# Side-chain recognition between a minibinder and a TetR protein

The target is the regulatory protein TetR from Frankiaceae: MAVDLPPGPGGVDAAQSAERQRTRTRLLRAARIIFERDGFRRSRVTDIAHLGGLAHGGFYRYFDSKETVFLEVAEAAVDRLGTPLDGVAFDSDPLEDLPDRMRASIRRYLRSYQDGARILGVIRETGPKNDQLCGLWRDPWRPDVVRHVEAIRQLQVRGLIETRVSPQVIVFALIGMVERFADRWLVDGAITCDLDVAVEQLARLSLQALRIPDRAA

The starting design is a minibinder of 91 residues: GEKTKTEKRFLRNVKRLMLKVVKGQGTLAELREYFRAIMRFIAHYGFGITQERALELEEEAAREAAKRAPTEELARALYAVVEETKAEVRA

Predicted structure:
């Protein structure tokens, strides 16, 4: 990639750019901590700057506003979480391993959801007031969603899974099912569940919806 | 005329992905794969946007992202991804 080239004759400029990026990363980390502590509304730029090792005005050298940094923190958290279908690799052979890949994918997702529960809760609470935040979760144009829909479509063309459900509908439905369960369990705390039970049951429901045989069931 | 809500969201997503590449947080290979997938997605499902309209918005996103590219090589590469996508759609 072009930006991976080693520093040339302007090595001082490259070193200063790297330091700026490291500082920006510290501010993002600090912002996440402050948002988790205080929520979006009550969080203060001065607290973010101080935790990031900067004077108050230093924040504005990197970000235009609290809203701008929050959107970037939110996007990173959602990107890191991914979807419960990441890693299923619907287009990989053999299909007989797909049930185990589904279980592994859901397990990774639930563990990641647990690790990010606090920031994900803040994002969900804040999202209804901001169109960009609302789009992060369920935007049909997200690369991971598009990949899942296309892979499901290919399996349907091959006649290997349920063909009477739209690939887009089932992908959104499965993602929504697991995500909503994760939220009620890991963020809201309305229910309690053993991780192994959650993984097995959510995978079973997902495989049944796709009509994929599961010998381990 | 004015962009529809669908077109605005599409443009925002494409710009975001291109800007990730500009920042070194994504790769050109990932961007190419996404564009192949999204153009097939639009062809099959539509969702209120045509492939030709999507290509126009991808060009617009490339123009905006290229302004922020650290090198002329990367700027040209962003445009090249769009041109490759056009060629594949029209083939």
């Amino acid at each position: 990639m072009a930006v991976d080239l080693p520093p040339g004759p302007g090595g001082v400029d490259a070193a200063q750019s790297a330091e700026r990026q490291r500082t920006r990363t510290r501010l993002l980390r600090a912002a996440r901590i402050i948002f988790e502590r205080d929520g979006f509304r009550r969080s203060r730029v001065t607290d973010i700057a101080h935790l990031g090792g900067l004077a108050h005005g230093g924040f504005y050298r990197y970000f235009d506003s609290k809203e701008t940094v929050f959107l970037e923190v939110a996007e990173a958290a959602v990107d890191r979480l991914g979807t419960p279908l990441d890693g299923v690799a619907f287009d990989s052979d053999p299909l007989e391993d797909l049930p185990d890949r589904m279980r592994a994918s859901i397990r990774r997702y639930l563990r990641s959801y647990q690790d990010g529960a606090r920031i994900l809760g803040v994002i969900r609470e804040t999202g209804p007031k901001n169109d960009q935040l609302c789009g992060l979760w369920r935007d049909p144009w997200r690369p991971d969603v598009v990949r899942h829909v296309e892979a499901i479509r290919q399996l349907q063309v091959r006649g290997l899974i349920e063909t009477r459900v739209s690939p887009q509908v089932i992908v959104f439905a499965l993602i929504g099912m697991v995500e909503r369960f994760a939220d009620r369990w890991l963020v809201d705390g309305a229910i309690t569940c053993d991780l192994d039970v959650a993984v097995e049951q959510l995978a079973r429901l997902s495989l049944q919806a796709l009509r994929i045989p599961d010998r381990a069931a | 005329g004015e962009k529809t809500k669908t077109e605005k969201r599409f443009l925002r997503n494409v710009k975001r992905l291109m800007l990730k590449v500009v920042k070194g947080q994504g790769t050109l290979a990932e961007l190419r794969e996404y564009f192949r997938a999204i153009m097939r997605f639009i062809a099959h499902y539509g969702f209120g946007i045509t492939q030709e309209r999507a290509l126009e918005l991808e060009e617009e996103a490339a123009r905006e992202a290229a302004k922020r590219a650290p090198t002329e090589e990367l700027a040209r590469a962003l445009y090249a991804v769009v041109e490759e996508t056009k060629a594949e759609v029209r083939a």

The site centres on a target loop running from D139 to R142, which presents the large indole ring of W141. The following target helix offers nonpolar surface at P143, V146 and V149, bordered by the charged R147, E150 and R153. Target residues P167 and Q168 form one edge of the site, and E75 and Q132 another. The binder meets this surface with its first two helices and the loop after them.

All structures and binding outcomes here are computational estimates, and none has been measured. Each design applies one or more swaps to the working design, the best so far, and is compared with it.

## 1. F47M

The swap F47M, in the loop after binder helix 2, gives a better predicted binder. Phenylalanine lies against target W141 and Q168, and methionine keeps both contacts while also reaching P140. Its flexible chain probably follows the contour of the target loop more closely than a rigid ring can. F47M enters the working design.

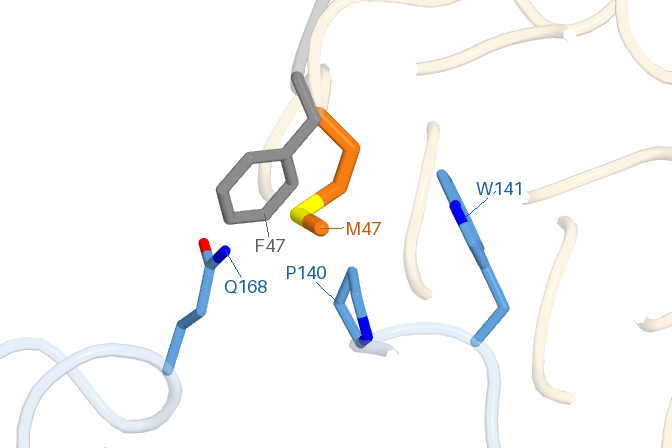
F47M is shown with the old side chain in gray, the new one in orange and target residues P140, W141 and Q168 in blue. Each close-up shows one of several predicted models, with close polar atoms joined by dashes; the description keeps to bonds found in a majority of the models.

## 2. R12Y

With R12Y in helix 1, the design ranks about the same. Arginine only grazes target Q132 and G135 in this model, whereas tyrosine forms a hydrogen bond to target E75. At the edge of a site, such a bond may do little more than replace bonds to water. The binder keeps R12.

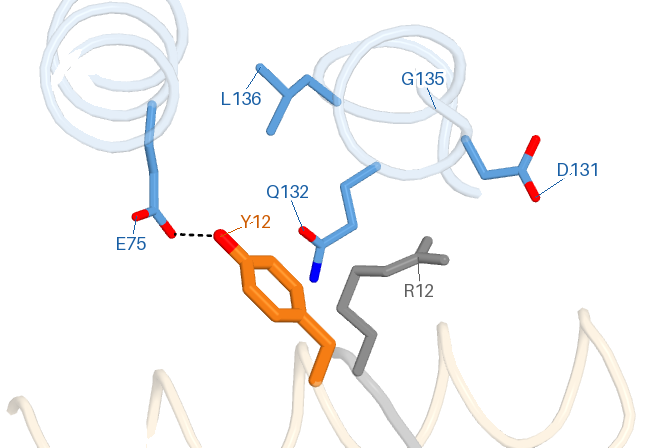
R12Y is shown with target E75, D131, Q132, G135 and L136.

## 3. A37L

A37L, in helix 2, is expected to enhance affinity. Alanine scarcely reaches target V146, but leucine extends to lie against R147 and E150. Charged residues have nonpolar carbon stems, and covering these plausibly accounts for the gain. The swap is carried forward.

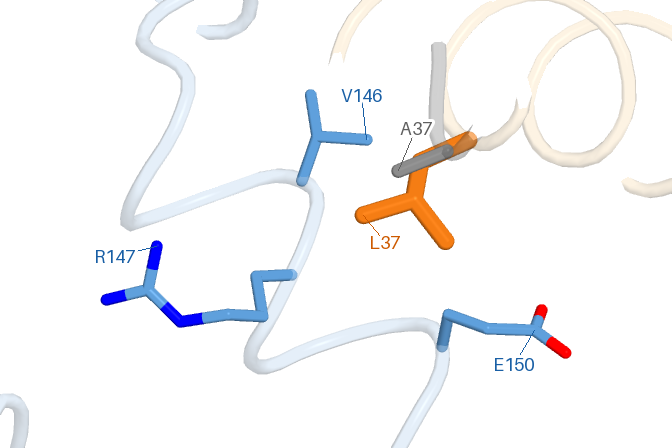
A37L appears beside target V146, R147 and E150.

## 4. F10Y

Predicted binding is essentially unchanged by F10Y in helix 1. Both rings rest against target W141, which suggests that the shared aromatic surface does the work and the added hydroxyl is merely tolerated. F10 stays in the working design.

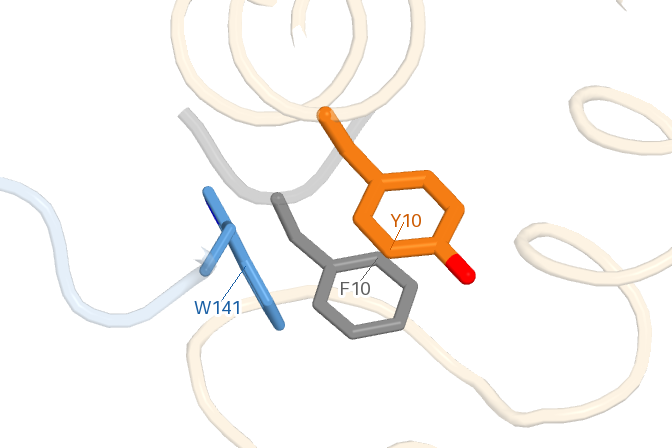
F10Y is drawn with target W141.

## 5. K20M

The design carrying K20M in helix 1 is expected to be a weaker binder. Lysine forms a salt bridge with target D79, while the uncharged methionine finds no lasting partner. Binder R16 takes up a salt bridge with D79, but apparently does not make up for the loss. The binder retains K20.

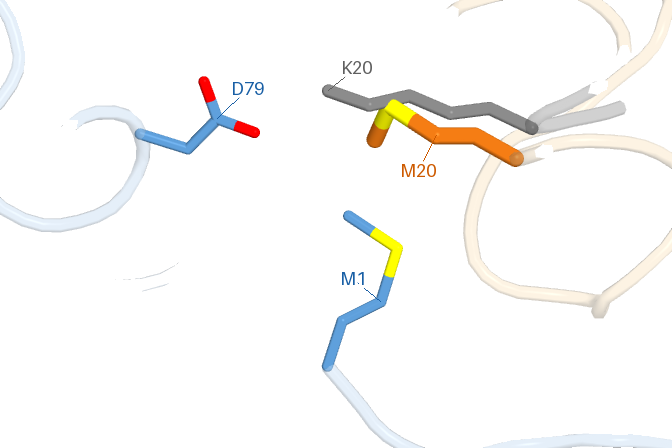
K20M is shown with target M1 and D79.

## 6. F41M

F41M, in helix 2, is superior by the score. Methionine touches the same target residues as phenylalanine, namely W141, V146 and V149, so the visible differences lie around it. Binder Y34 and L37 gain contact with target V146, binder N13 moves its hydrogen bond from the backbone of target W141 to D139, and binder L17 loses contact with target P143.

A slimmer, more adaptable side chain may let the helices settle more favorably, though no single shift can be picked out as the cause. M41 joins the working design.

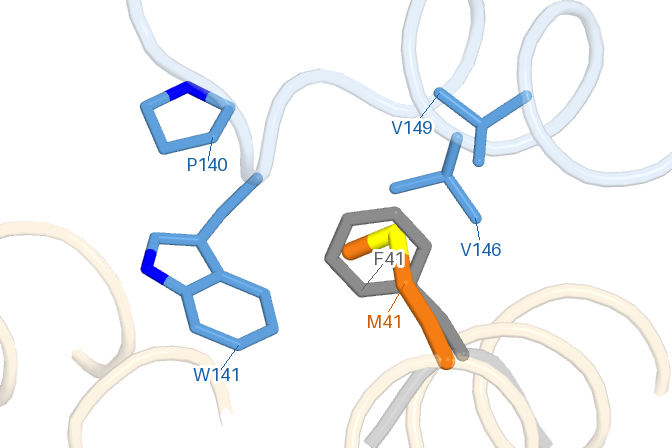
F41M appears among target P140, W141, V146 and V149.

## 7. R40T and H44N

Together, R40T and H44N in helix 2 leave the ranking about level. Binder R40 lies against target E150 and forms a salt bridge with it, but also sits near the like charge of target R153. Threonine only brushes these residues, so the loss of an attraction and of a repulsion may cancel. At binder position 44, histidine and asparagine both have marginal contact with R153. The pair is set aside.

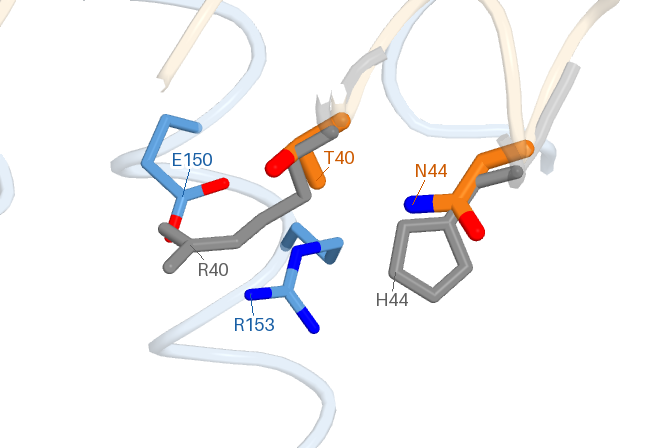
R40T and H44N are shown with target E150 and R153.

## 8. R12Y in a new background

R12Y, now made alongside L37 and M41, is again expected to bind about as well as the working design. Here the arginine has a salt bridge with target D139. Tyrosine gives that up for a hydrogen bond to target E75 and contact with Q132, seemingly an even trade. R12 remains.

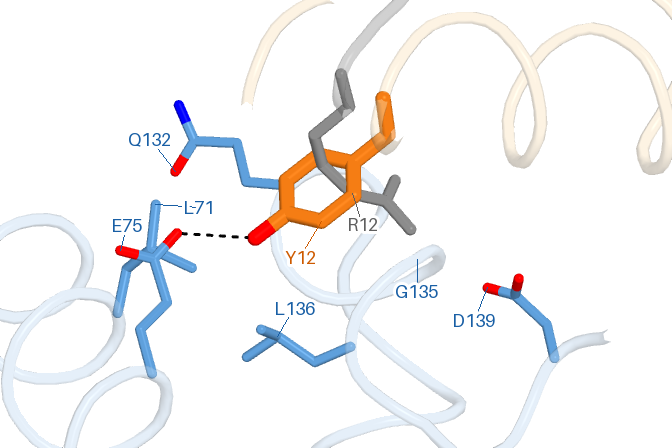
R12Y is drawn with target L71, E75, Q132, G135, L136 and D139.

## 9. I38L and H44N

The design combining I38L and H44N in helix 2 ranks higher. Isoleucine contacts target W141 and V146, whereas leucine contacts only W141. Asparagine, like the histidine it replaces, just skims target R153.

These contacts do not explain the gain. Leucine generally suits a helix better than the β-branched isoleucine and might fit the indole better, but neither swap is tested alone, so the credit belongs to the pair. Both are carried forward.

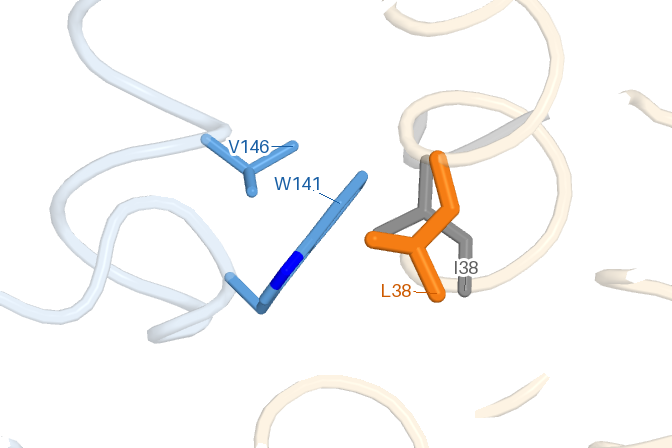
I38L is shown beside target W141 and V146.

## 10. Y34F

Y34F, in helix 2, is expected to reduce affinity sharply. Tyrosine forms a hydrogen bond to the backbone of target W141 and leans on P143. Phenylalanine, lacking the hydroxyl, loses the bond, although its ring touches target W141, P143 and V146. Elsewhere, binder R12 and L17 gain contact with target Q132 and P143 respectively, while binder T6 parts from W141.

The extra packing does not compensate, which suggests that this directional bond holds the binder in register with the target loop. The working design keeps Y34.

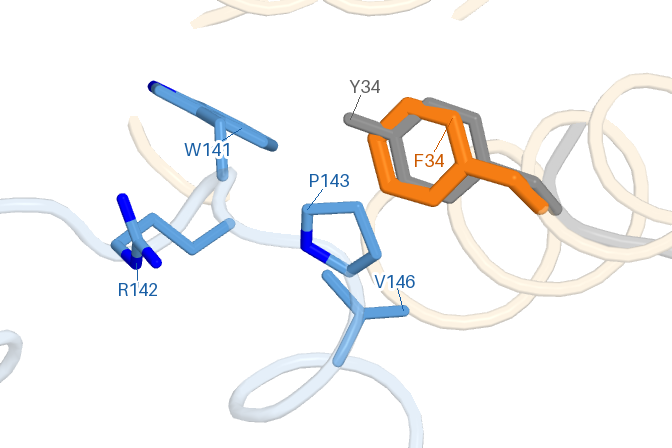
Y34F appears with target W141, R142, P143 and V146.

## 11. N13Q

The swap N13Q in helix 1 yields a comparable predicted binder. Both amides form a hydrogen bond to target D139 and touch W141, and the longer glutamine adds packing against D139 and R142. The cost of ordering a more flexible side chain may offset that addition. The binder retains N13.

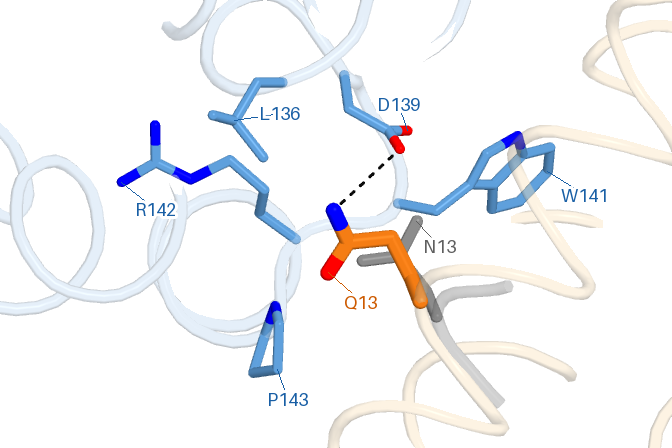
N13Q is shown with target L136, D139, W141, R142 and P143.

## 12. F10S

F10S, in helix 1, makes a far poorer predicted binder. Phenylalanine sits against target W141, but with serine the binder cannot be placed reliably on the target, so its new contacts are unknown. Since tyrosine is tolerated here, the likely problem is the loss of a large ring beside the indole. F10 is kept.

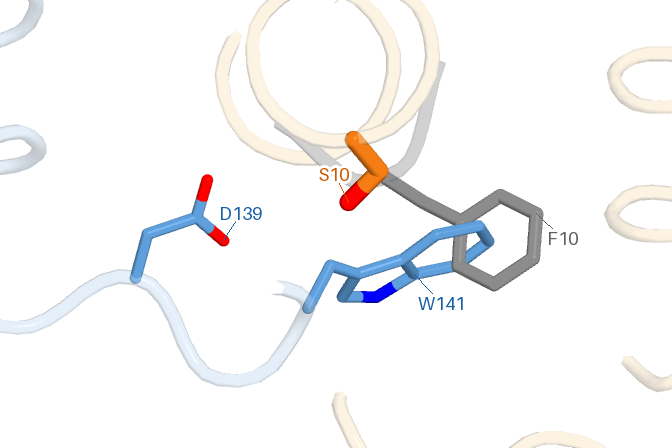
F10S is drawn with target D139 and W141.

## 13. V21L

By the score, V21L in helix 1 makes no appreciable difference. Neither valine nor leucine maintains contact with the target, consistent with a conservative change outside the binding surface. The swap is not adopted.

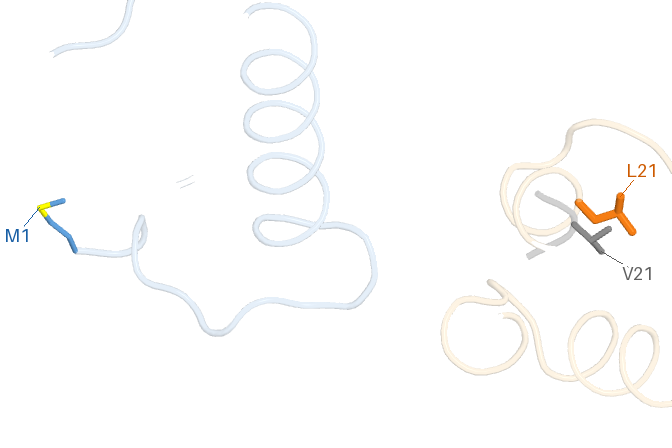
V21L is shown with target M1.

## 14. E72P

The design with E72P in helix 4 ranks alongside the working design. Neither residue engages the target. Proline often disrupts a helix, but this position appears to accommodate it. The binder keeps E72.

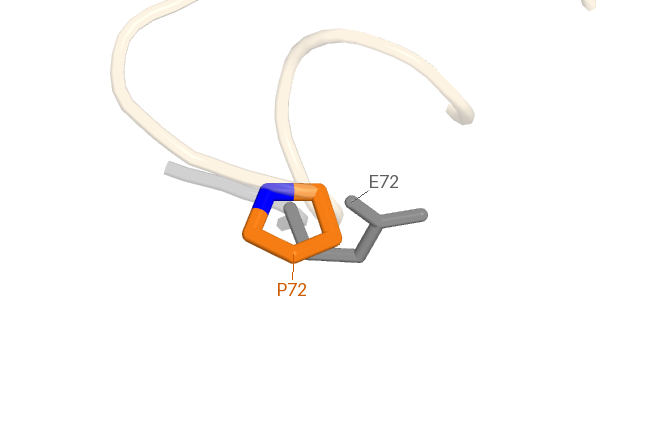
E72P is shown with no target residue near enough to be drawn.

## 15. K5P

Little change in affinity is expected from K5P, early in helix 1. Lysine has only a glancing contact with target D131, which proline loses, while the neighbouring binder T6 gains a backbone hydrogen bond to target W141. Proline is usually easiest to accept near the start of a helix, which may explain the tolerance. K5 stays.

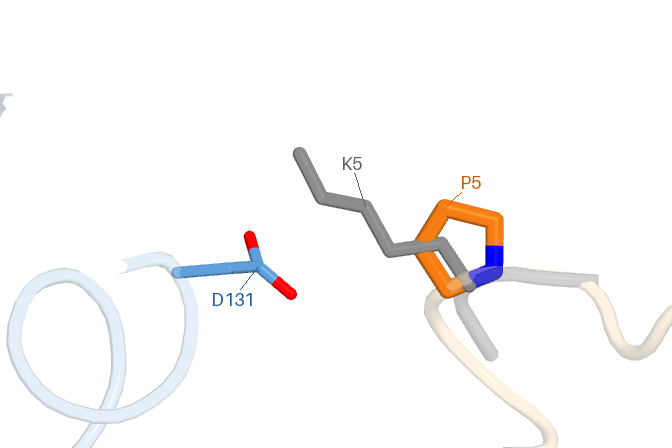
K5P appears with target D131.

## 16. T6Y

T6Y, in helix 1, is inferior by the score. Threonine fits against target W141, whereas the much larger tyrosine hardly meets it. The ring is probably too bulky for this space and turns away, giving up a close contact. The working design retains T6.

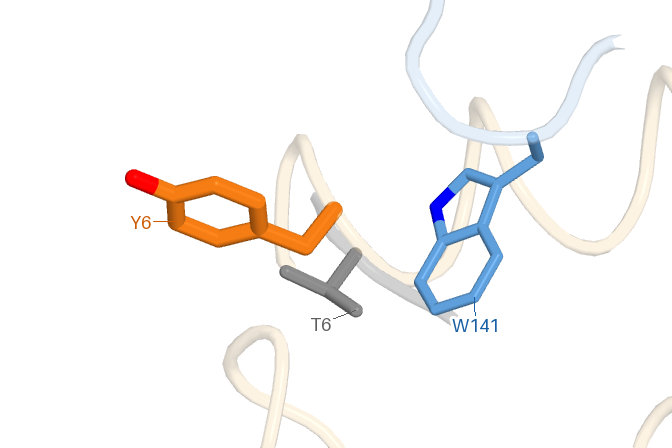
T6Y is drawn beside target W141.

## The final design and what the target wants

The best of the series is design 9, which carries A37L, I38L, F41M, H44N and F47M. It ranks far higher than the start, and its interface is predicted with confidence.

Its sequence is: GEKTKTEKRFLRNVKRLMLKVVKGQGTLAELREYFRLLMRMIANYGMGITQERALELEEEAAREAAKRAPTEELARALYAVVEETKAEVRA

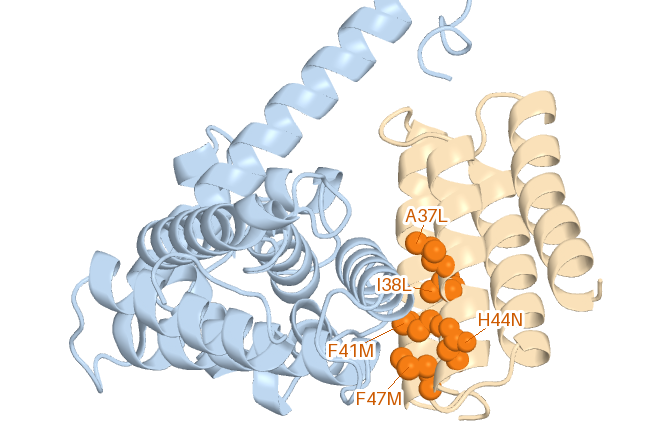
The whole final complex is shown with the target in pale blue, the binder in pale orange and the side chains that differ from the start as orange spheres.

Above all, the predictions favor a close-fitting, largely nonpolar pocket around target W141, built from binder T6, F10, N13, L38, M41, I42, M47 and I49. Position 10 does well with an aromatic ring, either phenylalanine or tyrosine. Other parts of the pocket prefer less bulk: methionine outranks phenylalanine at 41 and 47, and threonine outranks tyrosine at 6. L38 is supported only in combination with N44. Beside the pocket, leucine is favored over alanine at binder position 37, where it covers target V146, R147 and E150, and binder Y45 extends the interface to target V149, P167 and Q168.

Among polar groups, the predictions favor the hydroxyl of binder Y34, which bonds to the target backbone, and lysine at position 20, probably for its attraction to target D79, although that salt bridge is not a steady feature of the final model. There is more freedom at binder position 13, where either amide reaches target D139, and at 12, where arginine and tyrosine rank alike. The changes to avoid most are shrinking binder F10 to a small polar residue and removing the Y34 hydroxyl, followed by neutralizing K20 and crowding position 6 with a large ring.